# Changing a nanobody's interface with an OmpR/PhoB-type domain

The target was an OmpR/PhoB-type domain-containing protein from an unclassified Leptolyngbya, possibly just one domain of it.

Target sequence: MARQARSETLMLEDLFLKSGRSTIVDYQTMKDCVGIDLREKRYLMRSVKRRLWNLHQICVSPVQDKGYYIHG

Starting nanobody (VHH) sequence: QVQLVETGGGLVQAGGSLRLSCAASGSTISSYNMGWFRQAPGKEREFVATINARGDLTYYADSVKGRFTISRDNGKNMVYLQMHSLKPEDTAIYYCAAARFYLGRDSSMYDYWGQGTQVTVSS

Backbone model:
Amino acid sequence: MARQARSETLMLEDLFLKSGRSTIVDYQTMKDCVGIDLREKRYLMRSVKRRLWNLHQICVSPVQDKGYYIHG
Amino acid sequence: QVQLVETGGGLVQAGGSLRLSCAASGSTISSYNMGWFRQAPGKEREFVATINARGDLTYYADSVKGRFTISRDNGKNMVYLQMHSLKPEDTAIYYCAAARFYLGRDSSMYDYWGQGTQVTVSS
Repeated sequence: MARQARSETLMLEDLFLKSGRSTIVDYQTMKDCVGIDLREKRYLMRSVKRRLWNLHQICVSPVQDKGYYIHG
Repeated sequence: QVQLVETGGGLVQAGGSLRLSCAASGSTISSYNMGWFRQAPGKEREFVATINARGDLTYYADSVKGRFTISRDNGKNMVYLQMHSLKPEDTAIYYCAAARFYLGRDSSMYDYWGQGTQVTVSS
């Protein structure tokens, strides 16, 4: 039985899907999306990264002081 | 490479509306995230709005939210900025910019820039 994901997780997942591969999405864009500065609540990115990989085969990683890079 | 040319600037009364257009040539912009920036005299260039390549994500500076709308027509290789409820503080040169690998507010991350179009809002 699958667990329900947080709405913030789903919103960030959608943001990364729509931003496209080989792209940096800056932290302010992420904050505009979910109302949270992800540098302050890094634990949210754990579930986002797991879902992106498991469901879409997308890998993301942080870029110091800029945001998250979506690997191509 | 991509060449960008802004049009539609001019003189408008406070409270008025104006639509800026950005025509791209040289390559299609369908794979580019696009942005509008502006620079008033004596001030640093500031972010106005951005739209992703597909056109389904938009983000705005707080100072323009609810008044400005960014859009794109990839078939015509065009980006637009619809401006409503204009204020004297919106007076600036407006620039269209393109970034292939960045969705955000940092002007240094944009690879191609237009020459700008002047918007002047009179009180």

Every structure and binding outcome here came from computation, and none was measured. Numbering runs sequentially along each chain and follows no antibody scheme.

## The site

The target offered helical residues, including L15, K18, T29 and D32, beside a strand running from S22 to D26. The binder's CDR2 lay against the helical side. Its CDR3 paired with the strand through backbone hydrogen bonds and formed salt bridges to target D32 and K66. Each round changed the working design, the best so far, and was compared with it.

## Round 1: N52T

In our computational screen, N52T was predicted to leave binding about the same. In CDR2, N52 had donated a hydrogen bond to the backbone of target K18, which the shorter threonine only grazed. Binder L103 meanwhile gained packing against target T29, perhaps offsetting the loss. The working design kept N52.

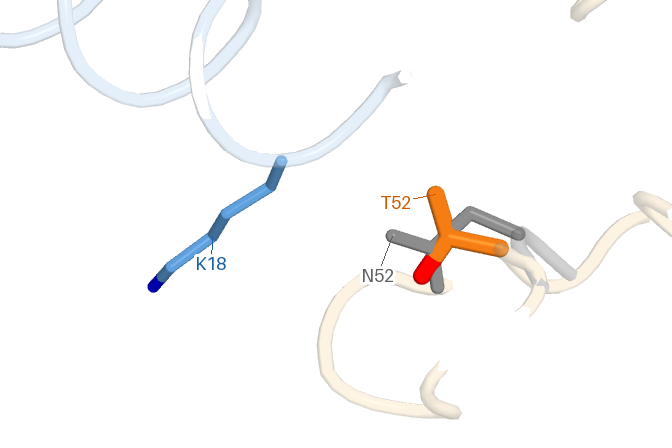
N52T beside target K18, with the old side chain gray, the new one orange and the target blue. Throughout, dashed lines are the polar contacts of just the one model drawn; only those that persist from model to model count as bonds in the text.

## Round 2: Y102R+R105T

The predicted outcome of Y102R+R105T was a large loss. Both positions lay in CDR3. Y102 had packed against target I24 and D26 and hydrogen-bonded to D26. R105 had bonded to D26 through its backbone, rested on target Q28 and formed the salt bridge with D32. The variant had no reliable placement and was dropped, with neither change separately to blame on this evidence.

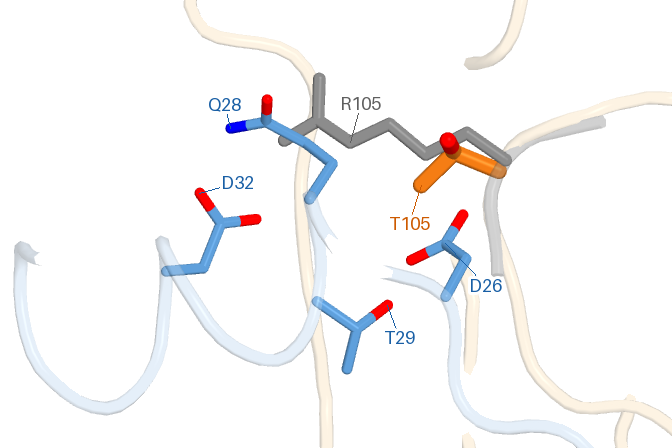
R105T overlaid on the earlier design's pose, with target D26, Q28, T29 and D32.

## Round 3: F101G

With F101G, the binder's modelled hold on the target tightened. This CDR3 position gave up its packing against target S22 but kept its backbone hydrogen bond with I24. A large ring may have gained little from a small polar serine, while glycine may have let the loop settle along the strand. F101G entered the working design.

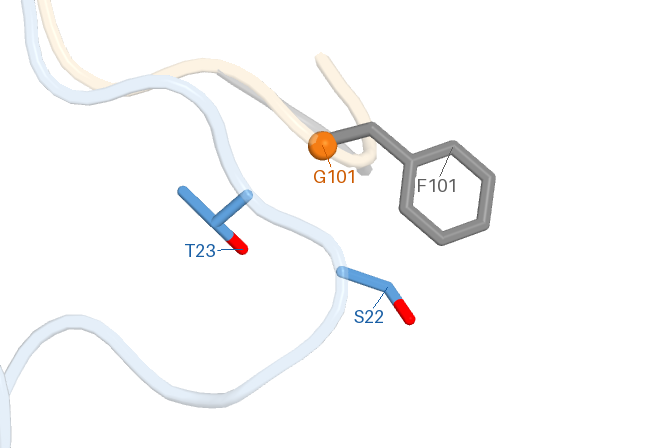
F101G near target S22 and T23.

## Round 4: D56T

D56T lowered the predicted affinity. In CDR2, D56 had packed against target K18, whereas threonine scarcely reached it. The lost packing was a plausible cause, since lysine's long hydrocarbon stem offers a useful surface to lie against. D56 stayed.

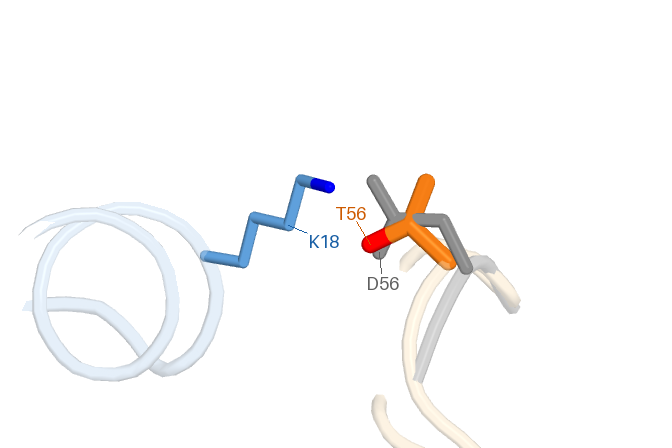
D56T beside target K18.

## Round 5: S31T

Relative to the working design, S31T gave a roughly equivalent predicted binder. Neither residue at this CDR1 position made lasting contact with the target, so the extra methyl group had little to act on. The change was not kept.

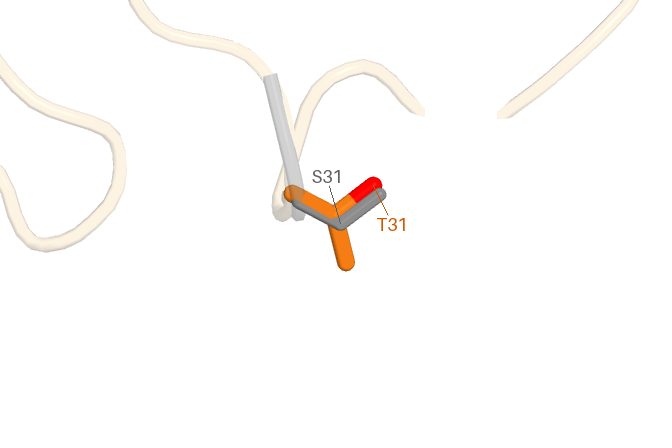
S31T, with no target residue close enough to draw.

## Round 6: Y59F+R105L

Y59F+R105L was predicted to weaken binding severely. In CDR2, Y59 had packed against target L15, T29 and D32. Phenylalanine preserved its ring, but leucine at binder position 105 could not replace arginine's salt bridge to D32. No dependable pose emerged, and the pair was discarded. Both variants lacking R105 had now fared badly, though each carried a second change.

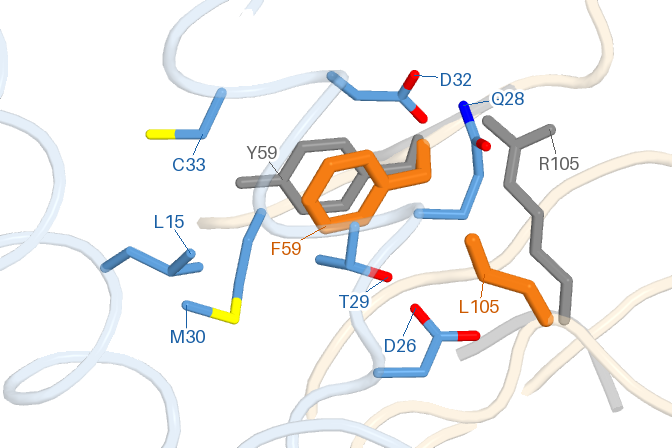
Y59F+R105L overlaid on the earlier design's pose, with target residues including L15, D26, Q28, T29 and D32.

## Round 7: D56Q+D106R

For D56Q+D106R, the computed outcome was an improvement. Q56 kept the packing against target K18, suggesting that this position did not need a negative charge. In CDR3, D106 had formed a salt bridge with target K66. Arginine instead bridged to target D26, hydrogen-bonded to the backbone of D65 and packed against K66, while binder R105 lost its backbone bond to D26. Both changes were carried forward, and their shares of the gain were unknown.

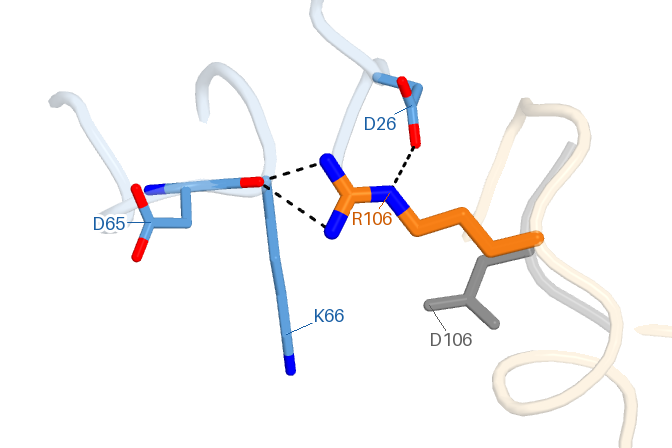
D106R with target D26, D65 and K66.

## Round 8: Y102H

With Y102H, the predicted hold loosened sharply, and the binder could not be placed with confidence. Histidine's smaller, more polar ring probably could not reproduce tyrosine's combination of packing on target I24 and hydrogen bonding to D26. Y102 stayed.

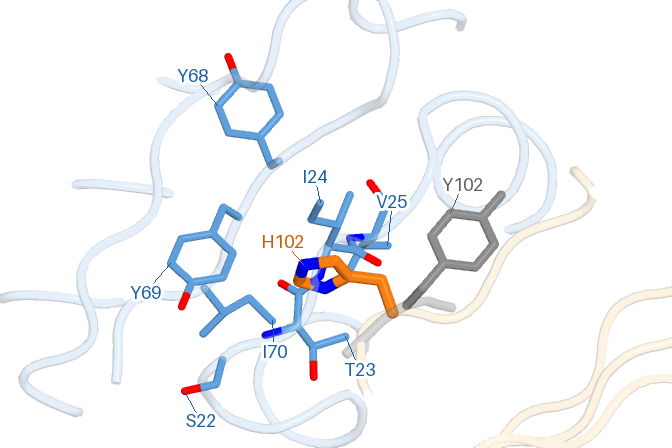
Y102H overlaid on the earlier design's pose, with target residues including S22, T23, I24 and V25.

## Round 9: Y59F

Y59F on its own raised the predicted affinity. In this working design, Y59 had packed only against target T29 and D32, and phenylalanine reached L15 as well. Removing the hydroxyl probably suited the ring to that nonpolar neighbour. The change was kept. It also pointed to R105L as the likelier cause of the loss in round 6, although the background had since changed.

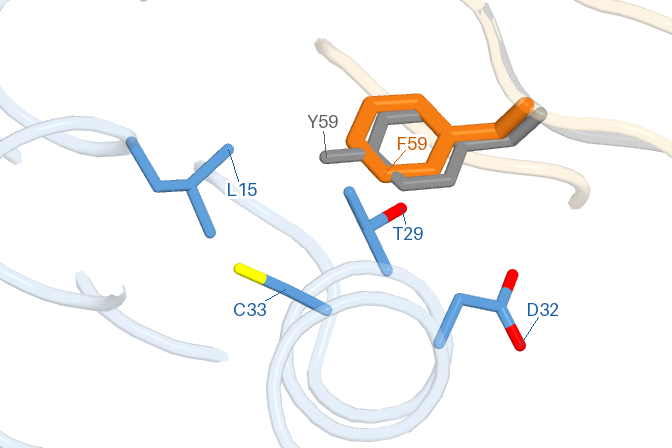
Y59F with target L15, T29, D32 and C33.

## Round 10: L103K+R106S

L103K+R106S made the nanobody a much poorer predicted binder, with no trustworthy pose. In CDR3, L103 had made backbone hydrogen bonds with target I24, D26 and T29 and packed against T29. Lysine brought a charge into that close fit, while serine gave up R106's salt bridge to D26. Either could have mattered, and neither was kept.

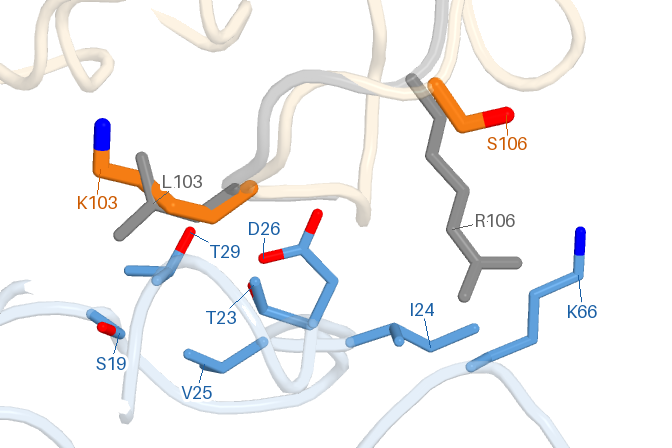
L103K+R106S with target residues including I24, D26, T29 and K66.

## Round 11: M109I

The screen predicted much weaker binding for M109I. In CDR3, methionine had only brushed target I24 and K66, and isoleucine packed against K66. Binder R105 regained its backbone bond to target D26, but R106 lost its salt bridge there. The branched side chain may have shifted the loop, though these contacts did not readily explain so large a loss. M109 stayed.

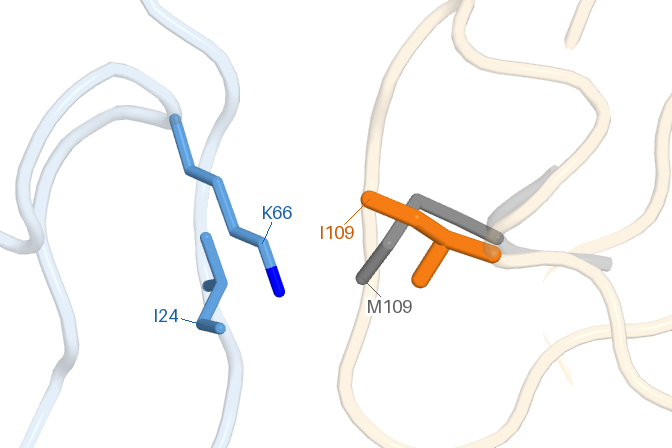
M109I near target I24 and K66.

## Round 12: L103T

The modelled result of L103T was a large loss, leaving the binder's placement uncertain. Threonine could in principle make the same backbone bonds as leucine, but it is shorter, polar and branched next to the backbone. Leucine's nonpolar bulk against target T29 may have held those bonds in position. L103 was retained.

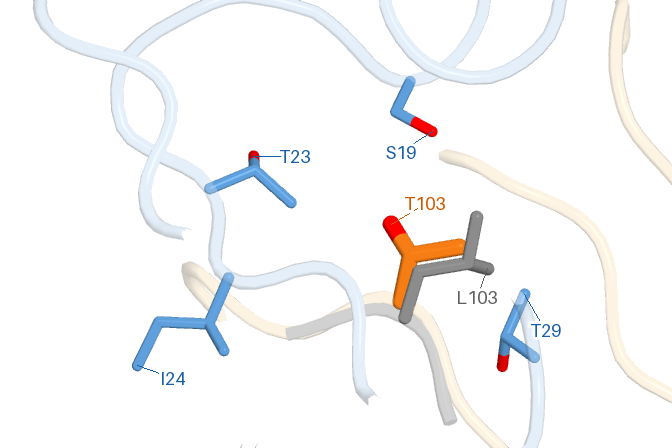
L103T with target S19, T23, I24 and T29.

## Round 13: A99V+R106D

With A99V+R106D, the computed hold grew tighter. Neither alanine nor valine at CDR3 position 99 contacted the target consistently. R106 had bridged to target D26 but also sat near the like-charged target R39. Restoring aspartate removed that likely repulsion and recovered both the K66 salt bridge and binder R105's backbone bond to D26.

Both changes were kept. Valine might have helped by shaping the loop, so the gain could not be assigned to aspartate alone.

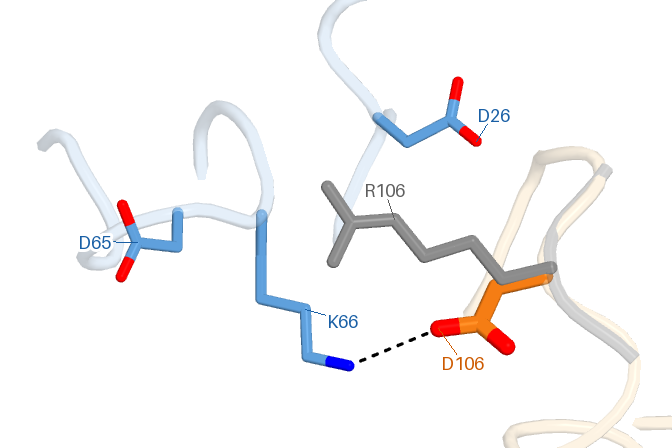
R106D with target D26, D65 and K66.

## Round 14: Y102K

Y102K greatly lowered the predicted affinity and gave no convincing pose. Lysine might have paired with target D26, but it offered no flat ring to lay against I24. A complementary charge apparently could not substitute for tyrosine's shape, and Y102 remained.

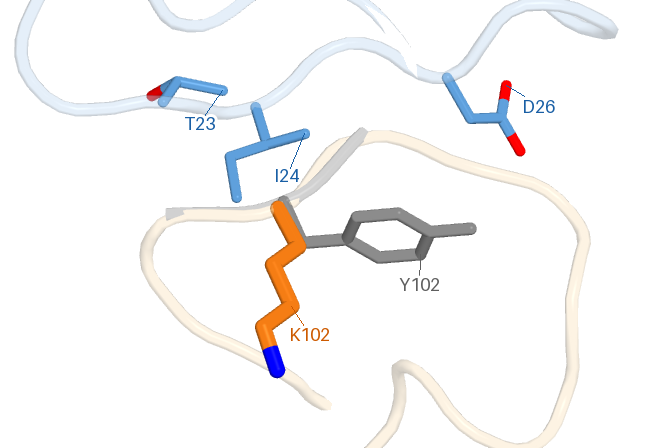
Y102K with target T23, I24 and D26.

## Round 15: L57P

Against the working design, L57P yielded a far poorer predicted binder. In CDR2, leucine had packed against target L15 and K18, and proline made only glancing contact with either. Proline also restricts the backbone, so lost packing and a distorted loop were both plausible causes. The change was rejected.

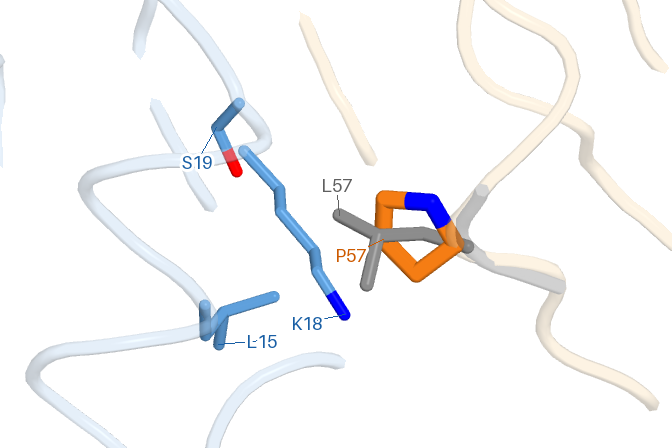
L57P with target L15, K18 and S19.

## Round 16: L57W+L103T

L57W+L103T was predicted to weaken binding greatly. W57 kept the packing on target L15 and K18 and extended it to D14 and C33. T103 retained the backbone bonds with target I24 and D26, hydrogen-bonded to S19 and packed on V25, but lost leucine's contacts with T29.

The added contacts did not rescue the design, which was dropped. Since L103T alone had already been damaging, tryptophan's own effect remained unclear.

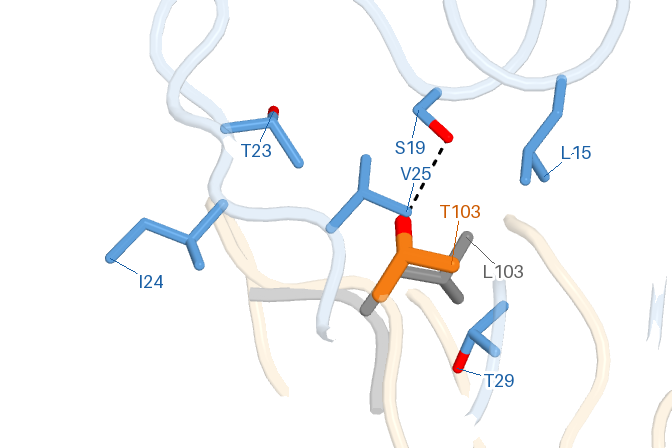
L103T in the double variant, with target residues including S19, I24, V25 and T29.

## Round 17: L103G

For L103G, the predicted outcome was a heavy loss, with no well-defined pose. Glycine removed the side chain that had packed on target T29 and made the backbone more flexible. Together with the lysine and threonine variants, this suggested that the position needed nonpolar bulk as well as backbone bonds. Leucine stayed.

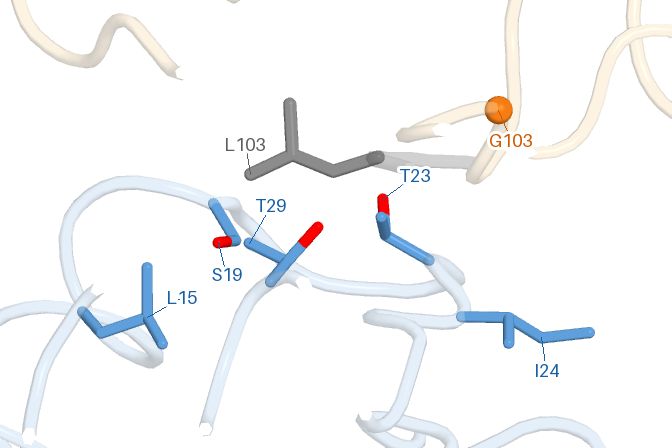
L103G overlaid on the earlier design's pose, with target residues including L15, I24 and T29.

## Round 18: Y102R

With Y102R alone, the modelled hold loosened drastically, and no reliable placement was found. Like histidine and lysine, arginine apparently could not match tyrosine's fit across target I24 and D26. This change might therefore have sufficed for the loss in round 2. It was not kept.

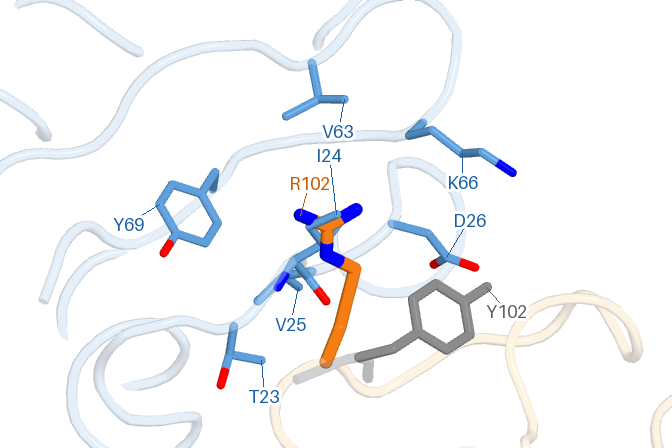
Y102R overlaid on the earlier design's pose, with target residues including I24, V25, D26 and K66.

## Round 19: G104S

G104S sharply reduced the predicted affinity. In CDR3, glycine had only skimmed target D26 and T29. Serine gained a hydrogen bond to D26, but binder Y102 lost both its bond and its packing there, and binder D106 lost its salt bridge to target K66. The new side chain probably competed for D26 or displaced the loop. G104 remained.

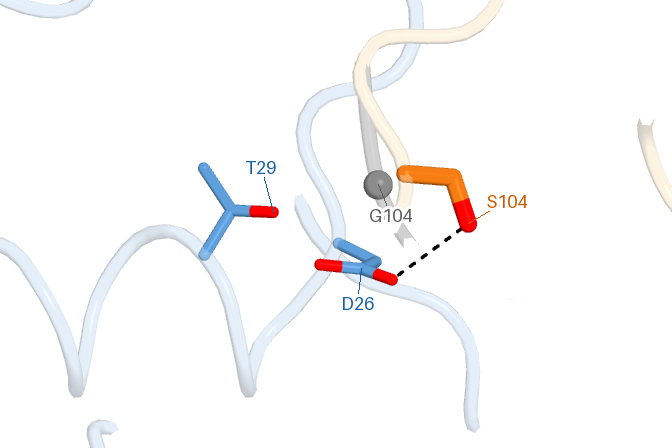
G104S with target D26 and T29.

## The final design

The best design came from round 13 and carried D56Q+Y59F+A99V+F101G, with position 106 back at its original aspartate. It was predicted to bind far better than the starting nanobody, with a confidently modelled interface.

Final sequence: QVQLVETGGGLVQAGGSLRLSCAASGSTISSYNMGWFRQAPGKEREFVATINARGQLTFYADSVKGRFTISRDNGKNMVYLQMHSLKPEDTAIYYCAAVRGYLGRDSSMYDYWGQGTQVTVSS

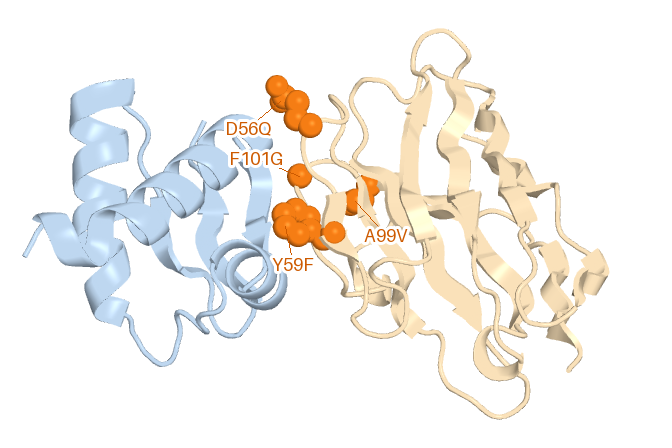
The final complex, with the target pale blue, the binder pale orange and the side chains that differ from the start as orange spheres.

## What this target wants

The predictions favored a CDR3 whose backbone paired with target I24 and D26. They preferred glycine to phenylalanine at binder position 101, and called for tyrosine at 102, leucine at 103 and glycine at 104. Beside this core, binder R105 and D106 complemented target D32 and K66, although neither position was changed in isolation.

In CDR2, the predictions favored nonpolar packing on target L15 from L57 and F59, and a side chain at 56 that could lie against target K18, as glutamine did. Binder positions 31 and 52 tolerated threonine.

They disfavored histidine or positive residues at binder position 102, small or polar residues at 103, serine at 104, threonine at 56, proline at 57 and isoleucine at 109. Variants lacking R105 also fared poorly. A new contact was no guarantee of better predicted binding, especially when it came at the expense of the existing network around target D26.